Fitting a nanobody to a ribosomal subunit interface protein

A tyrosine sits among lysine and arginine side chains on a helical face of our target, the ribosomal subunit interface protein from the pseudomallei group. Our binder, a nanobody, meets this highly charged face with its three binding loops, CDR1, CDR2 and CDR3. All structures and binding effects here are computed, not measured, and may be mistaken.

The target: MKLPLEISIQGMPRSAALEEAIARHAAKLERYCAEIIRCRVSVILDDKHKHQGKPFDVHVDVTIPGREIVSNRESDEDVYVALRDAFGNAERMLDDAASKRRDQTRRSA

The starting binder: AVQLQASGGGFVQPGGSLRLSCAASGFTFSKYSMNWFRQAPGKEREFVSEIGLTGYLTYYADSVKGRFTISRDNSKNTVYLQMNSLRAEDTATYYCAKDNLGDKGAGDDYYWGQGTQVTVSS

Predicted starting complex, target first:
Amino acid sequence: MKLPLEISIQGMPRSAALEEAIARHAAKLERYCAEIIRCRVSVILDDKHKHQGKPFDVHVDVTIPGREIVSNRESDEDVYVALRDAFGNAERMLDDAASKRRDQTRRSA
Amino acid sequence: AVQLQASGGGFVQPGGSLRLSCAASGFTFSKYSMNWFRQAPGKEREFVSEIGLTGYLTYYADSVKGRFTISRDNSKNTVYLQMNSLRAEDTATYYCAKDNLGDKGAGDDYYWGQGTQVTVSS
């Protein structure tokens, strides 16, 4: 990944496997969209304030020119599933932004 | 269980076209990126193309860019590869692959389906 990737992990120890998975997800987004300026990922383990018994919360913030795309918090009992879902939401939001610009251009022509 | 079955391969002359399909089951197809890889005899598997969840975001190896088009239909759990302007060096077994980044305990980065043979020769 050529652009800055910021990883915040709270409530659990950092692990090489988790950080590698995050880096792979971010690299995939960068392959799709060269406009990405920055990617920030937050992973929180909070056993006391679980969302429906799901202690892992993941949040992805992707910055493109003129816009921030912030995924909704994704919670799961498996941190890798929460990570997949958070990056999936970020991808859908990137896709939706590009699709709206394409539709507007096509209608203008 | 995850199942990926590639089909549509065959024998074709240089300059010809083929369309590959990959039927997927055993996972939530719309939550995963899908890939095509290929392996020629005596060589390592190499990346061909990738498509994101919705089918809009795509990425291609330089060797196939402009000639190959990846697409997907999430309603049919199927990914496609349209191969045009085929060359002898495109001869390989082609595999579709599921990204394992959302799977707990997966040993490889990808789950590999059964491949389909593409042979480009005069």

Numbering runs sequentially along each chain and follows no antibody scheme. Each variant makes one swap in the baseline, the best binder so far, and only an improvement is carried forward.

Q: In CDR2, the binder's Leu57 rests against that tyrosine, target Tyr32. Does p.Leu57Ile hurt or help binding?

A: It hurts, by prediction. The variant has no reliable pose, so its contacts cannot be read. Isoleucine branches closer to the backbone than leucine and may fit the ring less comfortably.

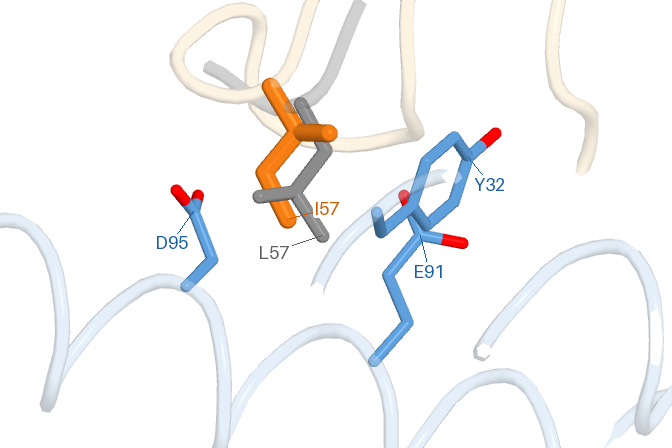
The p.Leu57Ile swap, with the old side chain gray, the new one orange, and target Tyr32, Glu91 and Asp95 blue. Throughout, dashed lines are the polar contacts of just the one model drawn; the text counts only contacts that most of the models share.

Q: Binder Lys104, in CDR3, has no steady partner on the target. Is p.Lys104Arg an improvement over the baseline?

A: No, it is predicted to be on par. Arginine lies against target Asp78 and forms a salt bridge, but this may only repay the cost of immobilizing a flexible, well-hydrated side chain.

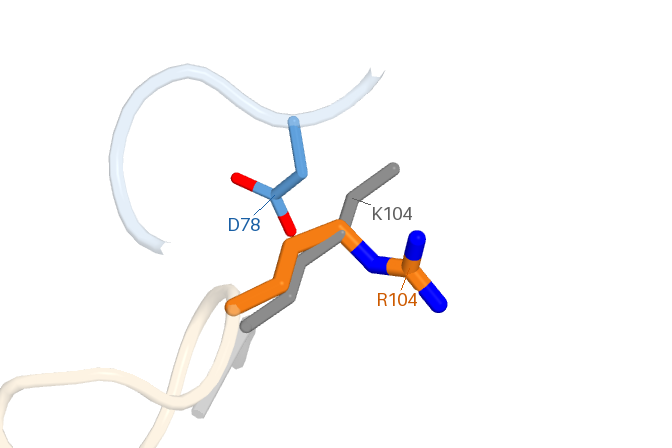
The p.Lys104Arg swap beside target Asp78.

Q: Binder Tyr59, in CDR2, leans on target Arg31. Frankly, is p.Tyr59Phe bad news?

A: No, the predicted news is neutral. Phenylalanine keeps the same contact, suggesting that the ring does the work and the hydroxyl adds little.

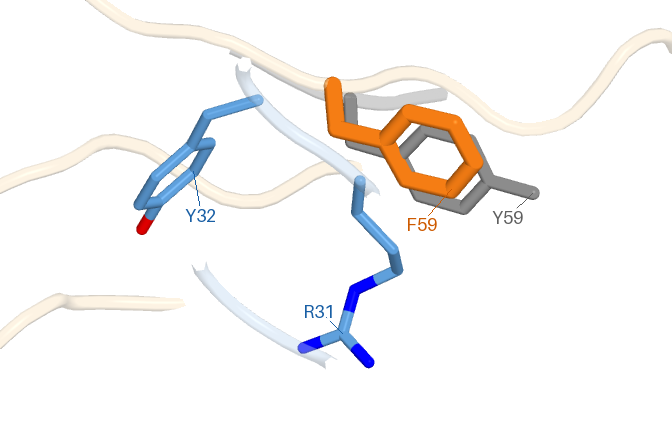
The p.Tyr59Phe swap with target Arg31 and Tyr32.

Q: Binder Asp108, in CDR3, makes no lasting target contact. Does p.Asp108Gly help or hurt?

A: It helps predicted binding and joins the baseline. Glycine only grazes target Arg24, but contacts shift elsewhere. Binder Lys31 and Thr54 settle against target Arg84 and Arg92 respectively, and the backbone of binder Gly105 hydrogen-bonds to target Asp78. Meanwhile binder Glu50 leaves target Lys28, and binder Asp109 loses its salt bridge to target Arg24. Glycine's flexibility probably lets the loop reseat itself.

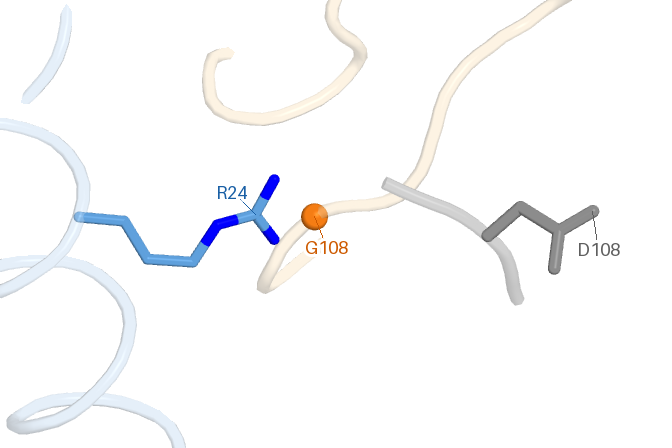
The p.Asp108Gly swap near target Arg24, with the old binder laid onto the new pose.

Q: In CDR1, binder Lys31 forms a salt bridge with target Asp85 while lying against the like-charged target Arg84. Does p.Lys31Trp improve on the baseline?

A: No, it is a predicted step backward. Tryptophan still touches Arg84, but the bridge is gone, and binder Thr54 leaves target Arg92. New contacts from binder Leu57, Gly102 and Lys104 to target Asp95, Arg84 and Val81, respectively, apparently cannot make up for the lost charge pair.

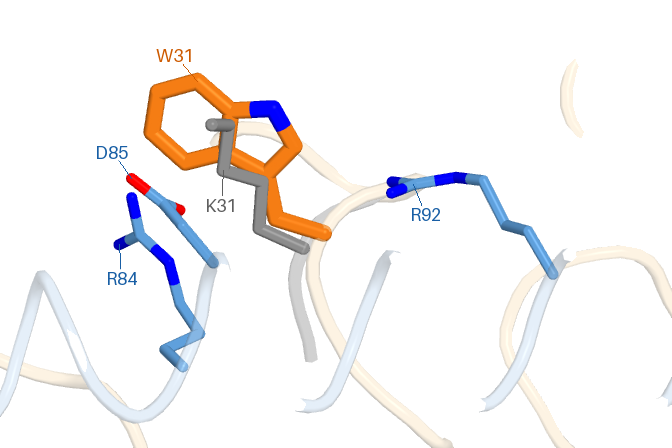
The p.Lys31Trp swap with target Arg84, Asp85 and Arg92.

Q: Binder Thr58, in CDR2, just brushes target Arg31 and Tyr32. Does p.Thr58Val spell trouble?

A: No, computed binding stays about level. Valine brushes only the tyrosine. Backbone hydrogen bonds appear from binder Gly52 to target Tyr32 and from binder Gly108 to target Arg24, without evident benefit. A similarly shaped side chain at the margin probably matters little.

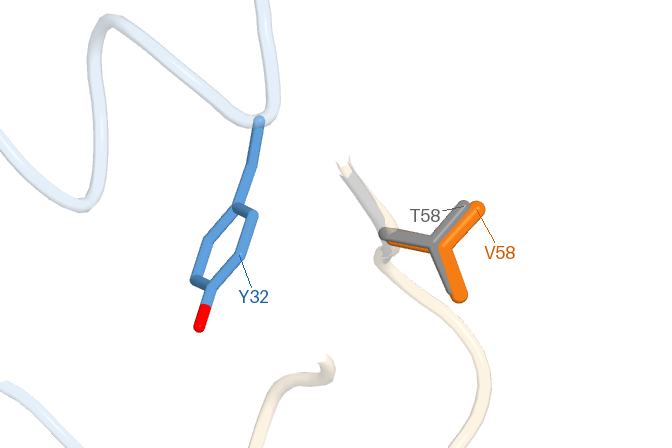
The p.Thr58Val swap beside target Tyr32.

Q: Binder Leu101, in CDR3, nestles against Ala21, Arg24 and His25 on a target helix. Would you say p.Leu101Val hurts or helps?

A: It hurts predicted binding. Valine touches the same residues. Binder Glu50 regains target Lys28 and the backbone of binder Gly52 bonds to target Tyr32, while binder Gly105 loses its bond to target Asp78. Branching right beside the backbone may suit this spot poorly.

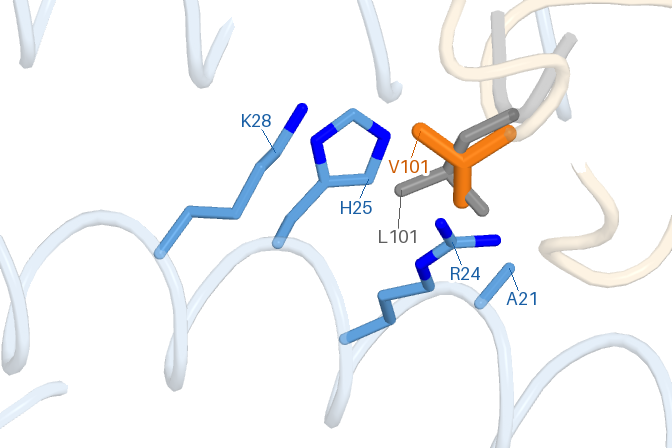
The p.Leu101Val swap with target Ala21, Arg24 and His25.

Q: The backbone of binder Gly105, in CDR3, hydrogen-bonds to target Asp78. Is p.Gly105Glu an advance?

A: No, the prediction is a setback. Glutamate finds no steady partner, binder Asp99 loses a salt bridge to target Arg24, and binder Leu101 slips off target Ala21. The new acid may be repelled by Asp78, or the loop may need glycine's freedom here.

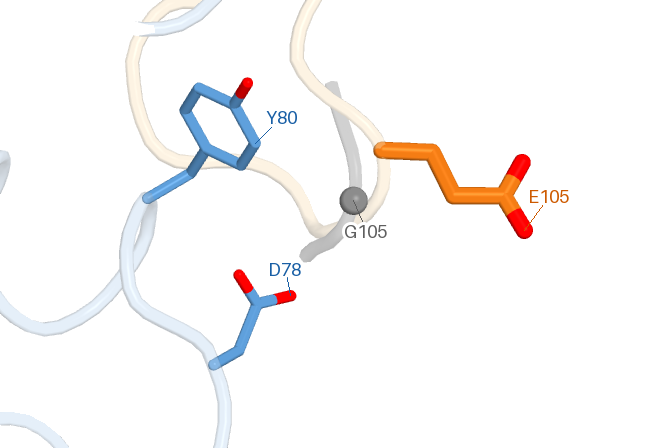
The p.Gly105Glu swap with target Asp78 and Tyr80.

Q: Binder Gly52, in CDR2, lightly touches target Tyr32 and Glu91. Honestly, is p.Gly52Ile bad for binding?

A: Yes, predicted binding suffers badly. No trustworthy pose emerges, so the cause is uncertain. A glycine this close to the target may simply have no room for a bulky replacement.

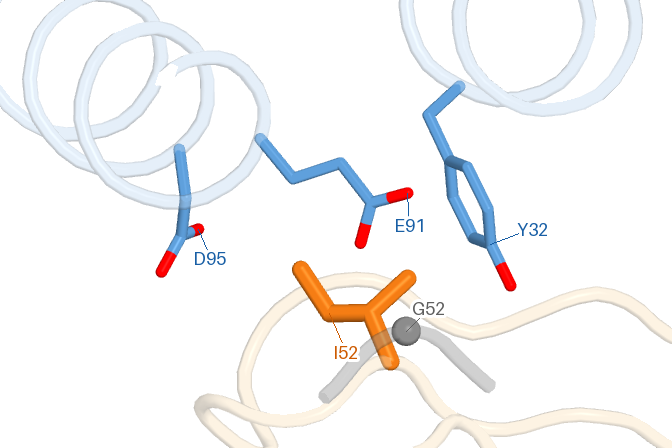
The p.Gly52Ile swap with target Tyr32, Glu91 and Asp95.

Q: Binder Ala106, in CDR3, scarcely reaches target Tyr80. Is p.Ala106Pro a help or a hindrance?

A: It is a predicted help, and the baseline takes it on. Proline rests on target Ala17 and gains a backbone hydrogen bond to target Arg24, while binder Ser33 closes against target Lys28. The links from binder Asp99 to target Arg24 and from binder Gly105 to target Asp78 are lost. Proline's ring plausibly holds the loop in a shape that suits the helix.

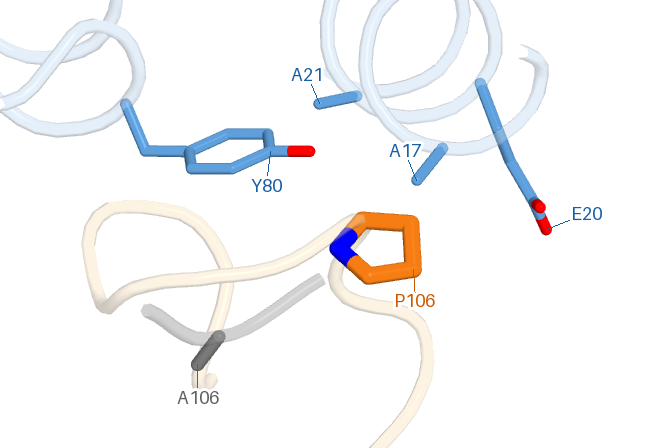
The p.Ala106Pro swap near target Ala17, Glu20, Ala21 and Tyr80, with the old binder laid onto the new pose.

Q: Binder Leu101 still sits on target Ala21, Arg24 and His25. Does p.Leu101Ile beat the baseline?

A: No, it is predicted to fall far behind. Isoleucine keeps those partners, although binder Leu53 parts from target Arg92. The contacts do not explain so large a drop. As with valine, a branch next to the backbone is the suspect.

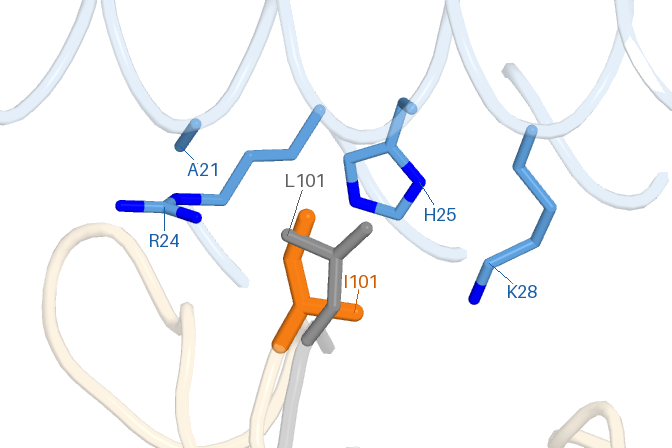
The p.Leu101Ile swap with target Ala21, Arg24 and His25.

Q: Take that same leucine, on the same target patch. Is p.Leu101Glu bad news?

A: Yes, modelled binding weakens. Glutamate forms a salt bridge with target Arg24 but lets go of Ala21 and His25, and binder Tyr32 no longer lies against target Arg84. Its longer reach may mean that pairing the charges disturbs the fit elsewhere.

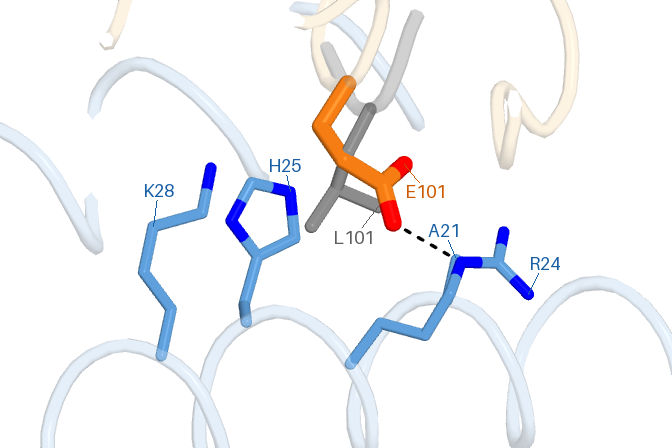
The p.Leu101Glu swap with target Ala21, Arg24 and His25.

Q: Binder Pro106 touches target Ala17 and bonds through its backbone to target Arg24. Does p.Pro106Phe help or hurt?

A: It is expected to hurt. Phenylalanine lies against target Ala21 and Tyr80 instead. Binder Lys104 gains a salt bridge to target Glu77, and binder Leu53 leaves target Gly88. A larger nonpolar surface seems a poor substitute for proline's hold on the backbone.

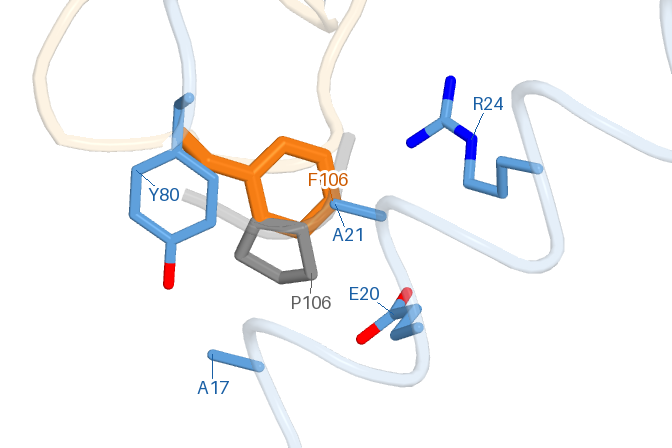
The p.Pro106Phe swap near target Ala17, Ala21, Arg24 and Tyr80, with the old binder laid onto the new pose.

Q: Back in CDR1, binder Lys31 pairs with target Asp85 and flanks target Arg84. Is p.Lys31Tyr an improvement?

A: No, it is a step down in predicted binding. The new ring touches Arg84 but cannot form the salt bridge. Binder Tyr32 also loses its hydrogen bond and packing with that arginine, and binder Leu53 leaves target Arg92. Both aromatic swaps point to the value of a positive charge facing Asp85.

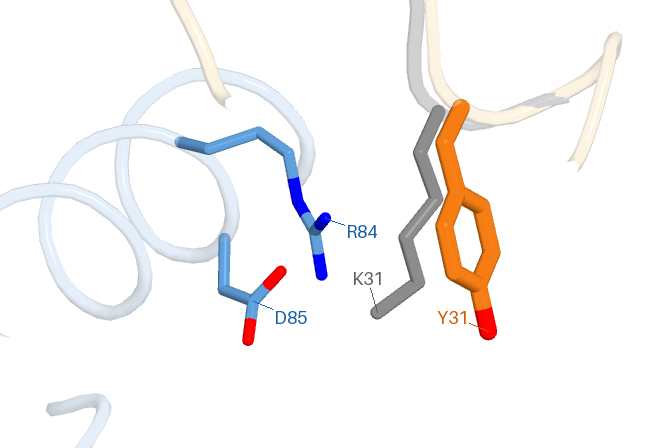
The p.Lys31Tyr swap with target Arg84 and Asp85.

Q: Binder Gly102, in CDR3, skims target His25, Tyr80, Val81 and Arg84. Plainly put, does binding suffer with p.Gly102Tyr?

A: Yes, the predicted loss is large, and the variant cannot be placed with confidence. Those faint contacts may outline a tight space that a tyrosine ring would overfill.

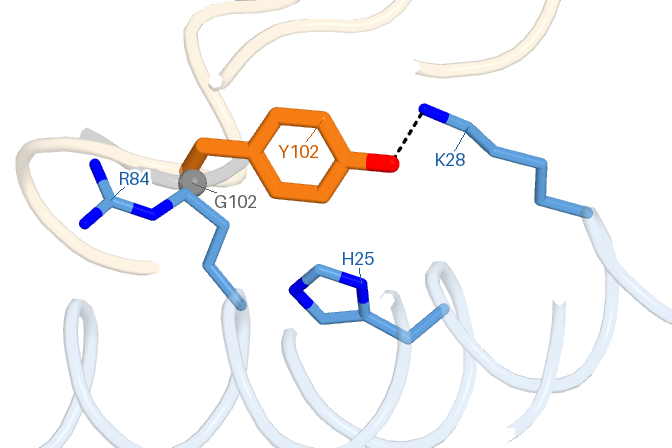
The p.Gly102Tyr swap with target His25, Lys28 and Arg84.

Q: Return to binder Leu101, against target Ala21, Arg24 and His25. Does p.Leu101Asp hurt or help?

A: Neither, by prediction, so leucine stays. Like glutamate, aspartate keeps only target Arg24 and forms a salt bridge with it, but here nothing is lost elsewhere. Aspartate branches at the same carbon as leucine, so shape may count for more than greasiness, with the bridge offsetting the lost packing.

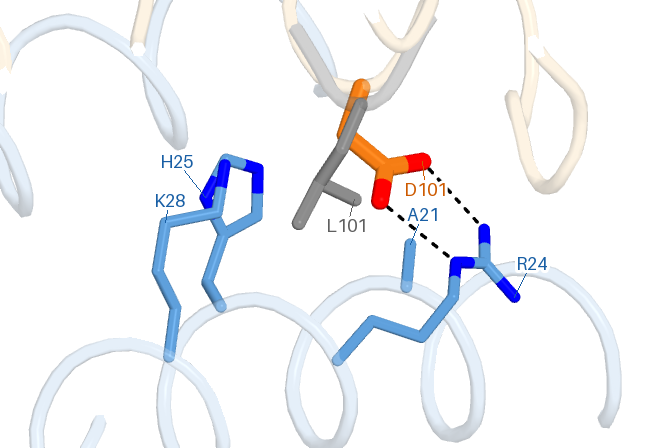
The p.Leu101Asp swap with target Ala21, Arg24 and His25.

Q: Binder Asp99, in CDR3, holds a salt bridge to target Lys28. Is p.Asp99Gln a step forward?

A: No, computed binding slips back. Neutral glutamine hardly reaches that lysine, binder Ser33 stops packing against it, and binder Leu53 leaves target Arg92. The negative charge probably anchors this part of the interface.

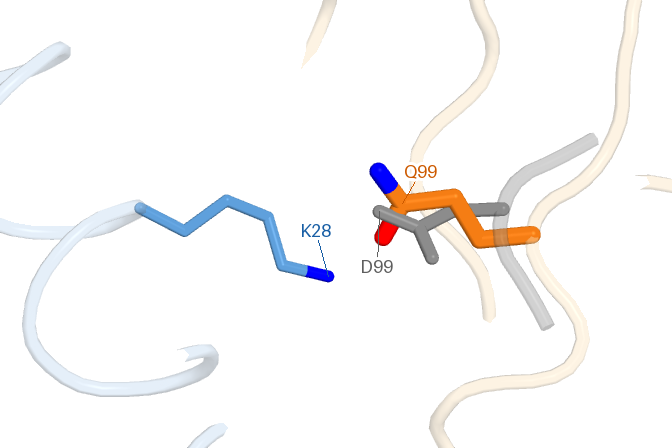
The p.Asp99Gln swap beside target Lys28.

Q: The binder's own Tyr32, in CDR1, lies against target Arg84 and hydrogen-bonds to it. Candidly, is p.Tyr32Trp bad news?

A: Yes, predicted binding suffers. Tryptophan keeps the packing without the hydrogen bond, and binder Ser33 and Leu53 lose their packing against target Lys28 and Arg92 respectively. Tyrosine's pairing of a smaller ring with a hydroxyl seems to suit Arg84 better.

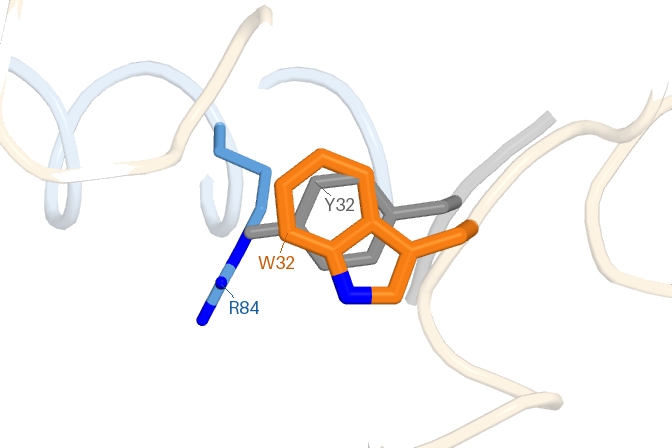
The p.Tyr32Trp swap beside target Arg84.

Q: Binder Tyr56, in CDR2, spreads across target Asp95, Ala98 and Arg102. Does p.Tyr56Arg help or hurt?

A: It helps predicted binding and enters the baseline. Arginine keeps only target Asp95, but now forms a salt bridge with it. Matching that charge appears to be worth more than the ring's broader contact.

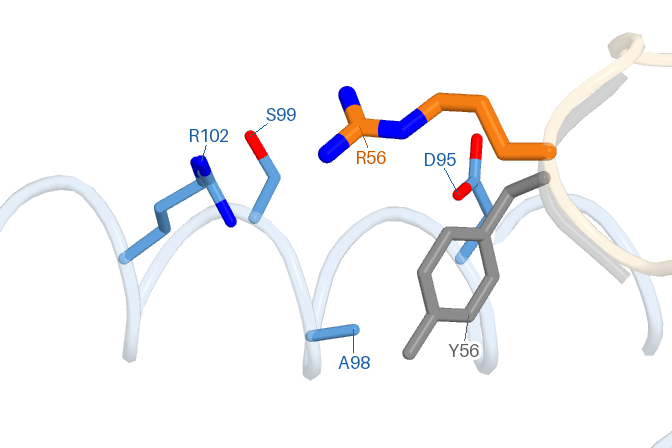
The p.Tyr56Arg swap with target Asp95, Ala98, Ser99 and Arg102.

The best design overall carries p.Asp108Gly, p.Ala106Pro and p.Tyr56Arg. It is predicted to bind far better than the starting binder, with moderate confidence in its modelled interface.

Its sequence: AVQLQASGGGFVQPGGSLRLSCAASGFTFSKYSMNWFRQAPGKEREFVSEIGLTGRLTYYADSVKGRFTISRDNSKNTVYLQMNSLRAEDTATYYCAKDNLGDKGPGGDYYWGQGTQVTVSS

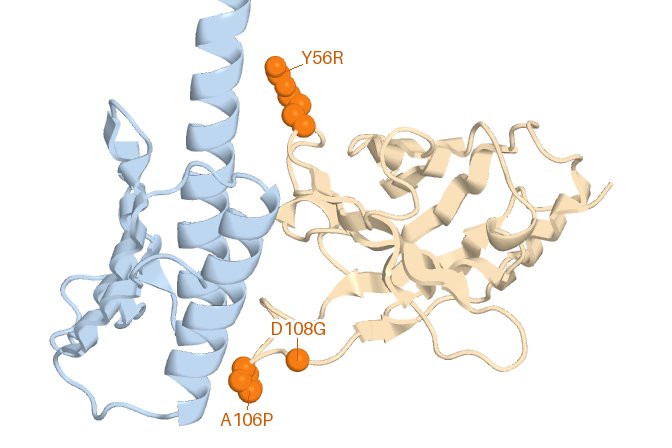
The whole final complex, with the target pale blue, the binder pale orange and the side chains changed from the start as orange spheres.

So what does this target want? The predictions favor opposite charges facing its helices: binder Lys31 at target Asp85, binder Arg56 at target Asp95, and binder Asp99 at target Lys28. They also favor binder Tyr32, which offers target Arg84 both a ring and a hydrogen bond. Binder Ser33, Glu50, Leu53 and Thr54 make further contacts, but no variant tests them.

Elsewhere on the binder, the predictions favor particular shapes: leucine at 57 against target Tyr32, tyrosine or phenylalanine at 59 against target Arg31, and leucine or aspartate at 101 against target Arg24. CDR3 does best with a rigid proline at 106 and a flexible glycine at 108.

They argue against bulk at binder glycines 52 and 102, glutamate at 101 or 105, branching beside the backbone at 57 or 101, and giving up the charge at 31 or 99. Nor does a new salt bridge guarantee a predicted gain, as binder positions 101 and 104 show, so judge each one together with the fit around it.